# A minibinder for fatty acyl CoA synthetase from Xanthomonadaceae

Target sequence: MEQAIEPAVDVPGSVDSPAGADWVLAKIARPAPARTPFLELRGSALLKAPLRVVGEYRREADDALIRQVLSPYTETTTIADGMVRIERDGRAARRFSMSRAPELAALQASFGALLAGDRERLEQHYDLEVEGSRRAWSLHLSPHDPDLAARVSGMTLYGRGAELRCIESTPVDGGVQRSLLAGAVIDAEGVDDPAALQALCHGDAATEGGG

Starting binder: MTIAEEFRELLEKYVAEWSDEKKAKYKAVLDKYGYNEDLSAMTYSDAFLLHKYLYFKLAADDDDTELINFFFEEE

Here is the predicted structure of the unmutated complex.
Amino acid sequence: MEQAIEPAVDVPGSVDSPAGADWVLAKIARPAPARTPFLELRGSALLKAPLRVVGEYRREADDALIRQVLSPYTETTTIADGMVRIERDGRAARRFSMSRAPELAALQASFGALLAGDRERLEQHYDLEVEGSRRAWSLHLSPHDPDLAARVSGMTLYGRGAELRCIESTPVDGGVQRSLLAGAVIDAEGVDDPAALQALCHGDAATEGGG
Amino acid sequence: MTIAEEFRELLEKYVAEWSDEKKAKYKAVLDKYGYNEDLSAMTYSDAFLLHKYLYFKLAADDDDTELINFFFEEE
Repeated sequence: MEQAIEPAVDVPGSVDSPAGADWVLAKIARPAPARTPFLELRGSALLKAPLRVVGEYRREADDALIRQVLSPYTETTTIADGMVRIERDGRAARRFSMSRAPELAALQASFGALLAGDRERLEQHYDLEVEGSRRAWSLHLSPHDPDLAARVSGMTLYGRGAELRCIESTPVDGGVQRSLLAGAVIDAEGVDDPAALQALCHGDAATEGGG
Repeated sequence: MTIAEEFRELLEKYVAEWSDEKKAKYKAVLDKYGYNEDLSAMTYSDAFLLHKYLYFKLAADDDDTELINFFFEEE
């Protein structure tokens, strides 16, 4: 509150400074080649217990974005050259059907824009709003494309300094999907409780030093 | 009709027509991956995940082409 009354002082390294959208995007960008581990806990009425999905995002030098699932199944999704392709467990790569998975392709393209720090590309599909300080920030992405908005209500990124720790997305037909990233994956080692993973995602200190 | 409803209806159609042996394999896949027997509350994310398990663990043959290709471009 008091910080919002005075103009922000540009002090290098101040973690209490407002984050701002340009600052966040510049700090979380990862030039190609890049690799970022992820962990996702999926709950469902169909499952007896939440599913733990583990893998890695990779950005190639040729603007390819690769999402590689390593557990509990193996799958590689490649977004490159205007195509979305899936390779599953030794079978030949196949193109997604746009009639049945257009929102998945759009979501993964958005992640590529984030890693590239490409605000113009990101804003083609989303309105951006940042909250918090450089120490602990959130970036809200609200889709304005009618096709994307019909599938996803929004996305929120949570971070600390230059570390993007978590992406939450809210599909229209289901609950929040959470993907912990980078250092948050390490912190989540041995954590199976959905509420504890949510706390790690949001940057709460509820979980102990398992990571 | 949602994509999840389309997938569930297609799956139920195939299951009803499968031999007892293949139904048993299907049930074993569901049991292995921790699924409940009632799939009526399937979301899009659920359909996509279950399709992956069926793709890898149950029906690799062309006989299940419509089900196996549900999320991929038509040939």

Every structure and binding outcome here comes from computation rather than measurement.

## Helix 3 and its flanking loops

Trial 1. Binder K52 lies against target Y73 and forms a salt bridge with target E75, while binder E73 pairs backbones with target R95. What does K52->Y + E73->G do?

Result: Computed binding goes down, so the starting binder remains the parent, the best design so far. Losing the salt bridge or loosening the tail with glycine could be responsible.

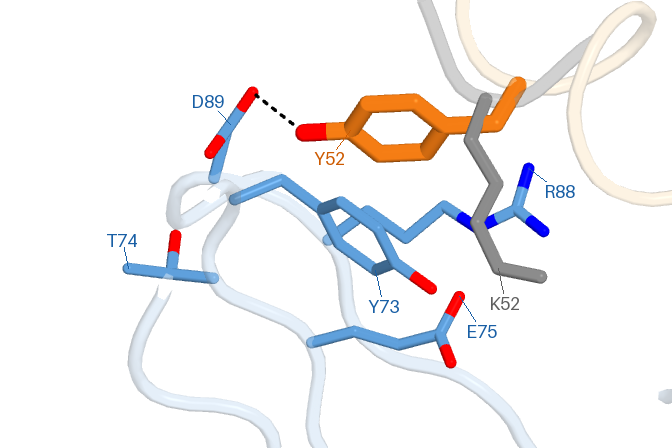
K52->Y near target Y73, E75 and R88, with the old side chain gray, the new one orange and target residues blue. The close-ups each come from a single predicted structure, whose polar contacts are dashed; the description keeps to bonds found in a majority of the models.

Trial 2. In the binder's loops, L39 touches target L46 and N69 hydrogen-bonds to target R94. How does L39->Y + N69->E fare?

Result: The pair underperforms in silico and is dropped. The variant cannot be placed reliably on the target, leaving the cause unclear.

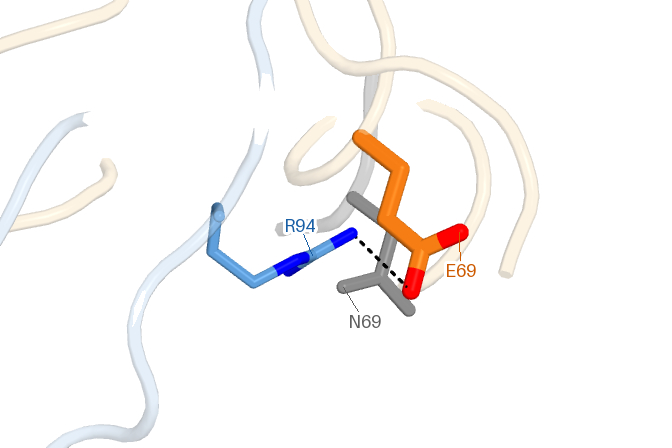
N69->E beside target R94.

Trial 3. Binder H51, in helix 3, has no steady target contact. Binder F70, in the tail, rests against target R100 and hydrogen-bonds to it through the backbone. What follows from H51->R + F70->Y?

Result: Computed binding falls sharply, and the parent stays. Added positive charge may suit this arginine-rich site poorly, but either replacement could be at fault.

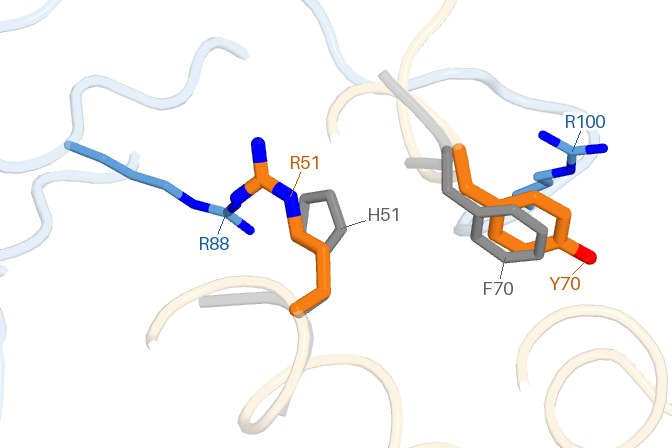
H51->R + F70->Y with target R88 and R100.

Trial 4. Binder K52 contacts target Y73 and E75. Does K52->R, which preserves the charge, make a difference?

Result: Predicted binding is about the same, and lysine is retained. Arginine keeps both contacts, suggesting that either long, positive side chain serves.

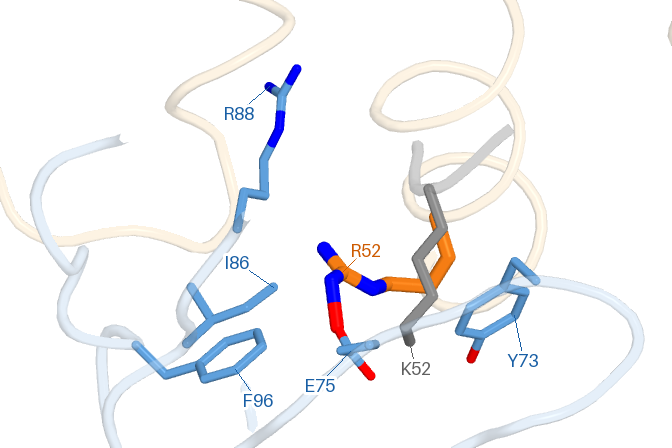
K52->R among target Y73, E75 and I86.

## The tail and the start of helix 3

Trial 5. Binder F70 lies against target R100, with a backbone hydrogen bond to it. What happens with F70->Q?

Result: This replacement is expected to reduce affinity and is discarded. Glutamine offers the same backbone, so the loss may lie in the ring's packing against arginine.

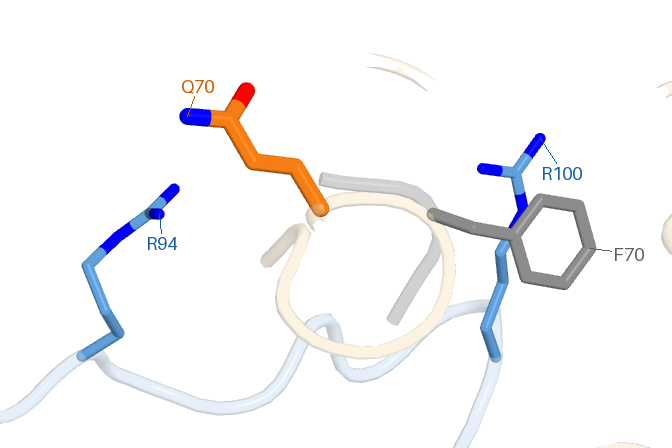
F70->Q near target R94 and R100.

Trial 6. Binder F71 pairs backbones with target S97 and touches target R100, while binder F72 contacts target I86 and R94. How does F71->Y + F72->M compare?

Result: It matches the parent in silico and is not adopted. Y71 keeps the old contacts and adds target A101, which binder F48 also reaches. M72 trades target I86 for F96. Both positions seem to tolerate another bulky side chain.

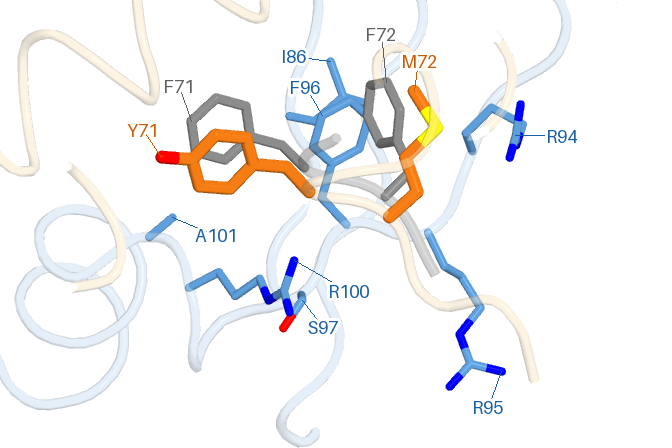
F71->Y + F72->M with target I86, R94, F96, S97, R100 and A101.

Trial 7. Binder S45, early in helix 3, hydrogen-bonds to target R42, and the binder's terminal E75 forms a salt bridge with target R94. What does S45->K + E75->R do?

Result: The combination is computed to be strongly unfavorable and is set aside. Each replacement puts a positive charge by an arginine, and lysine may also crowd the space that serine occupies.

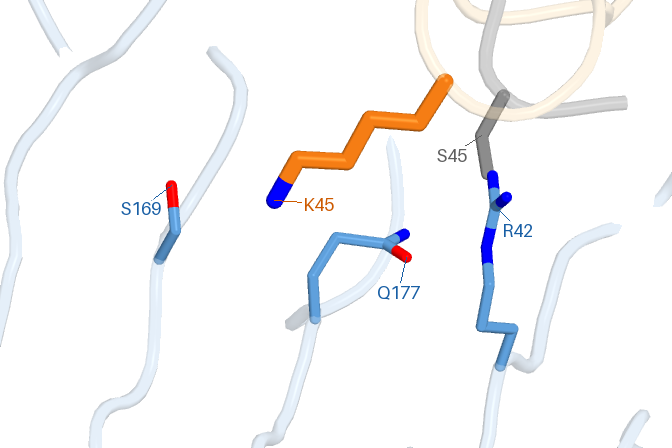
S45->K near target R42, S169 and Q177.

Trial 8. What if E75->K alone reverses the charge of the binder residue paired with target R94?

Result: Computed binding holds steady, and the parent stays. K75 sits near the like-charged R94, while binder Y44 gains a hydrogen bond to target E103. The terminal salt bridge appears dispensable, which points toward S45->K as the trouble in trial 7 without proving it.

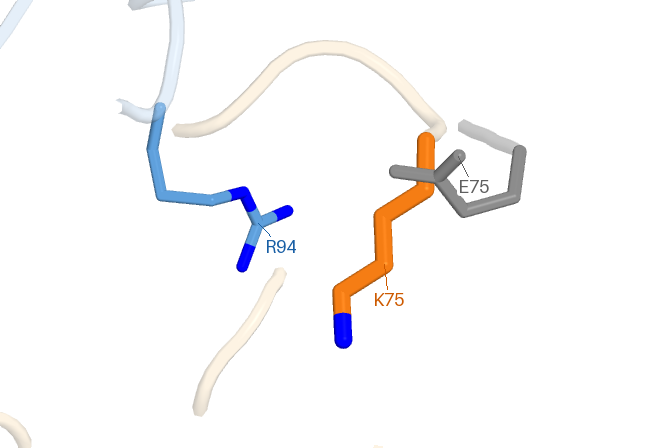
Binder E75->K beside target R94.

## The face toward target R88, R91 and R94

Trial 9. Binder H51 has no consistent partner on the target. Does H51->S matter?

Result: Computed binding goes down, so histidine stays. Direct contacts do not explain this, though histidine may support the binder's own shape.

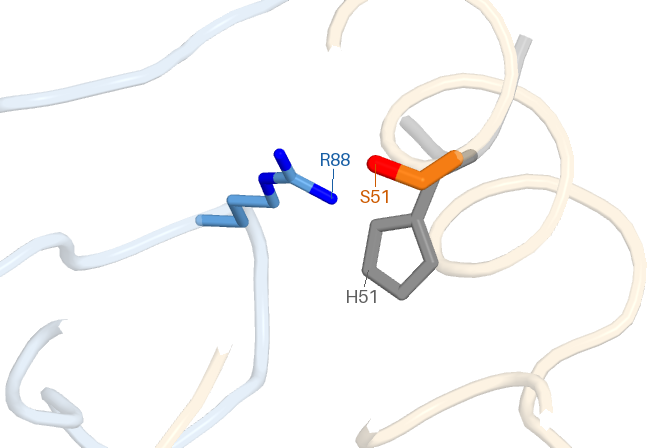
H51->S near target R88.

Trial 10. One helical turn beyond the partnerless H51, binder Y55 leans on target R88 and R91. How does H51->R + Y55->S fare?

Result: It underperforms by a wide margin in silico and is dropped. Serine probably forfeits the ring's packing. Every variant lacking H51 also does worse, although H51->R is never tested alone.

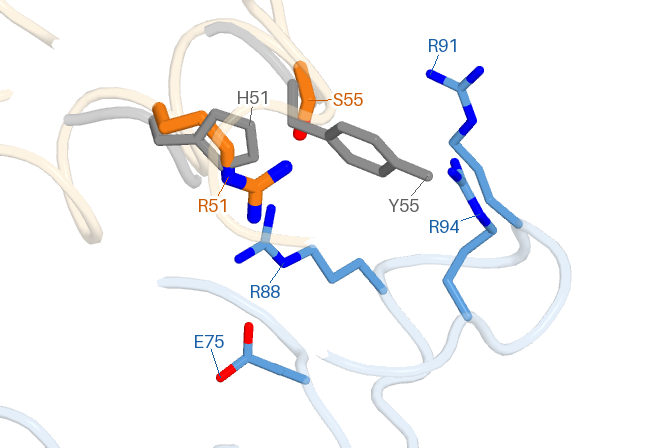
H51->R + Y55->S with target E75, R88, R91 and R94.

Trial 11. Binder N69 hydrogen-bonds to target R94. What does N69->E do by itself?

Result: It is computed to be unfavorable, and asparagine stays. Despite the opposite charges, no dependable bound arrangement emerges. The shorter amide may fit better, and this replacement could account for the loss in trial 2.

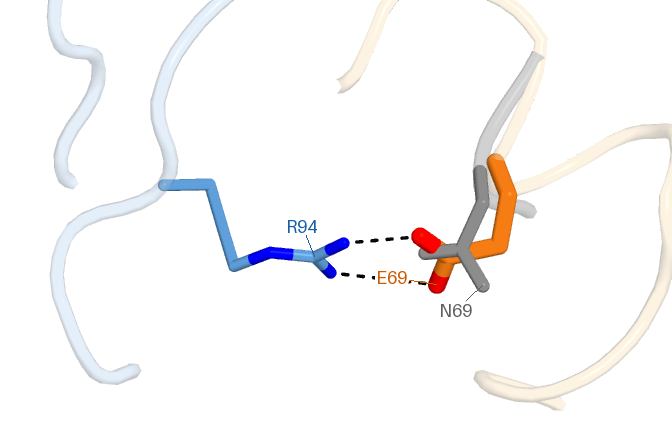
N69->E next to target R94.

## The loops and the far end of helix 3

Trial 12. Binder loop residue N36 hydrogen-bonds to the backbone of target A45, and both touches and pairs backbones with target L46. Binder A59, in helix 3, lacks a steady contact. What comes of N36->Y + A59->L?

Result: Computed binding goes up greatly, and this variant becomes the parent. Y36 loses the A45 bond but keeps the backbone pairing and spreads across target L46, L47 and K48. The L59 backbone hydrogen-bonds to target R91. Binder K52 now touches target I86, binder Y55 reaches target R94, and binder D61 forms a salt bridge with target R91. Broader loop packing and a better seated helix may both contribute, but their shares cannot be separated.

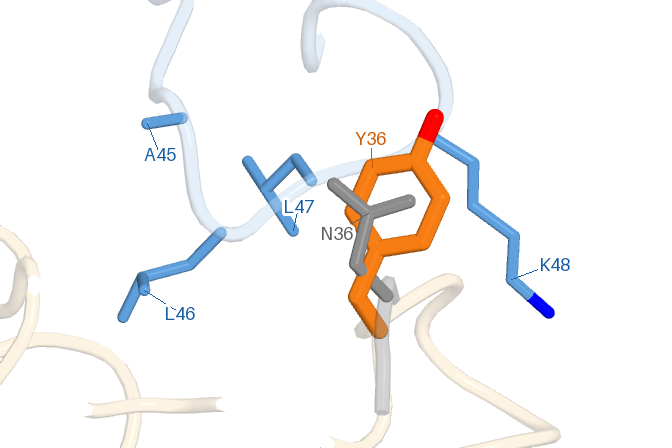
N36->Y along target A45, L46, L47 and K48.

Trial 13. Binder L59 meets target R91 through its backbone. What is the effect of L59->H?

Result: A large reduction in affinity is expected, so leucine stays. The backbone bond alone cannot explain this. Leucine, which favors helices more than histidine does, may hold the helix end in position.

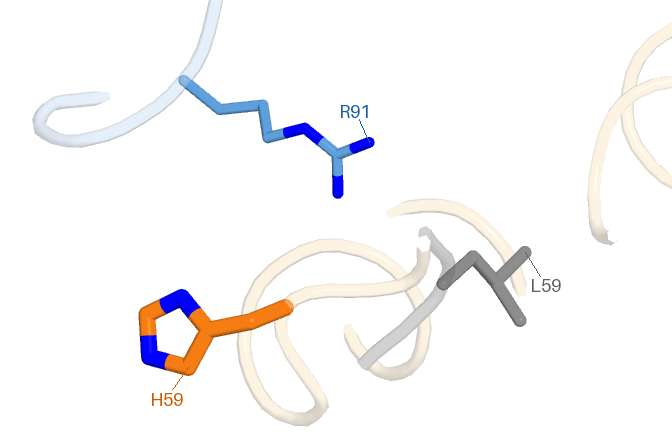
L59->H beside target R91.

Trial 14. In the parent, binder E75 lies along target R94 and forms a salt bridge with it. Does shortening it with E75->D change anything?

Result: Computed binding is essentially unchanged, and glutamate is retained. D75 makes no lasting target contact, again suggesting that this bridge contributes little.

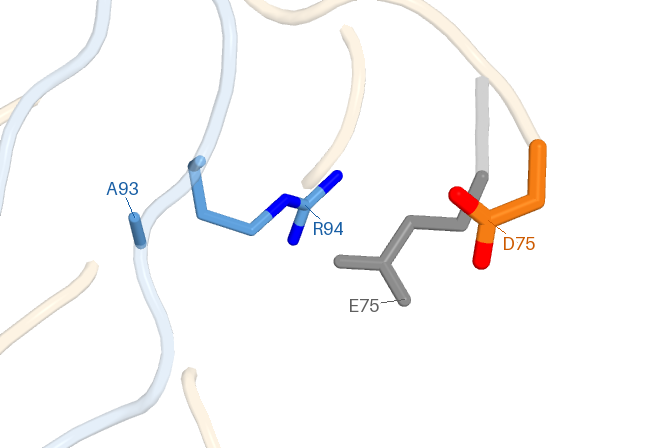
Binder E75->D near target A93 and R94.

Trial 15. Binder K57, in helix 3, has no stable contact with the target. How does K57->D compare?

Result: It outperforms the parent in silico and is carried forward. D57 forms a salt bridge with target R88. Binder Y33 gains packing against target Y73 and a hydrogen bond to R88, while binder Y44 reaches target R151. A negative charge probably complements this arginine-rich patch better than lysine does.

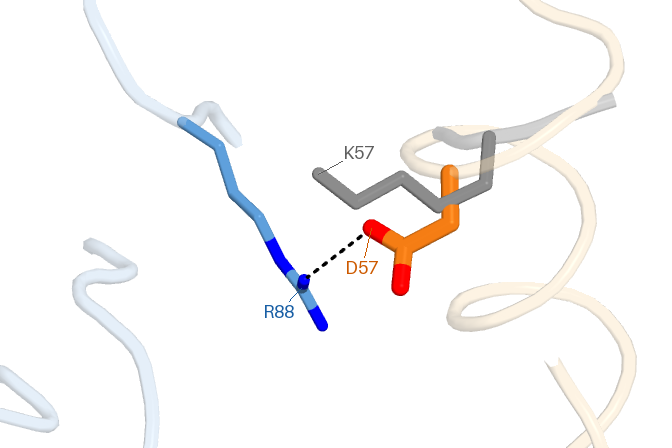
K57->D beside target R88.

## The whole interface

The best design overall carries N36->Y + K57->D + A59->L and far outperforms the starting binder in silico.

Final binder: MTIAEEFRELLEKYVAEWSDEKKAKYKAVLDKYGYYEDLSAMTYSDAFLLHKYLYFDLLADDDDTELINFFFEEE

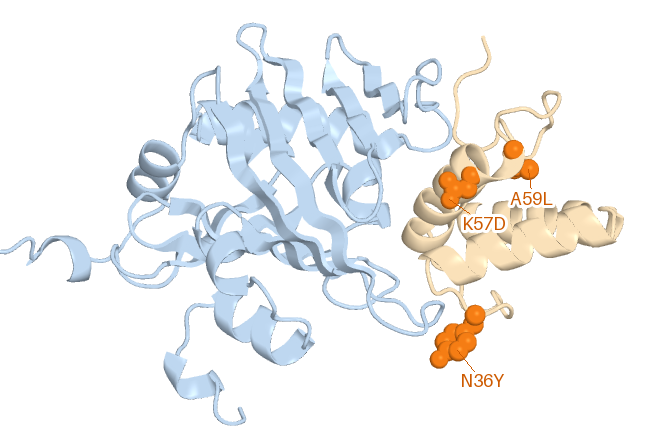
The final complex, with the target pale blue, the binder pale orange and side chains that differ from the start as orange spheres.

The predictions favor an aromatic residue at binder position 36, covering target L46 to K48, together with leucine at 59. In helix 3, they favor lysine or arginine at 52 facing target E75, and aspartate at 57 facing target R88. Binder H51 is best kept, as are a small polar residue at 45 and a ring at 55, though those two preferences rest on paired replacements.

In the binder's tail, which pairs backbones with target R95 and S97, the predictions favor asparagine at 69, phenylalanine at 70 and bulky side chains at 71 and 72. Binder position 75 tolerates either charge.

They argue against histidine at binder position 59 and, less certainly, against new positive charges at 45 and 51. A nearby target arginine is not reason enough to add an acid: computed binding rises with aspartate at 57 but falls with glutamate at 69.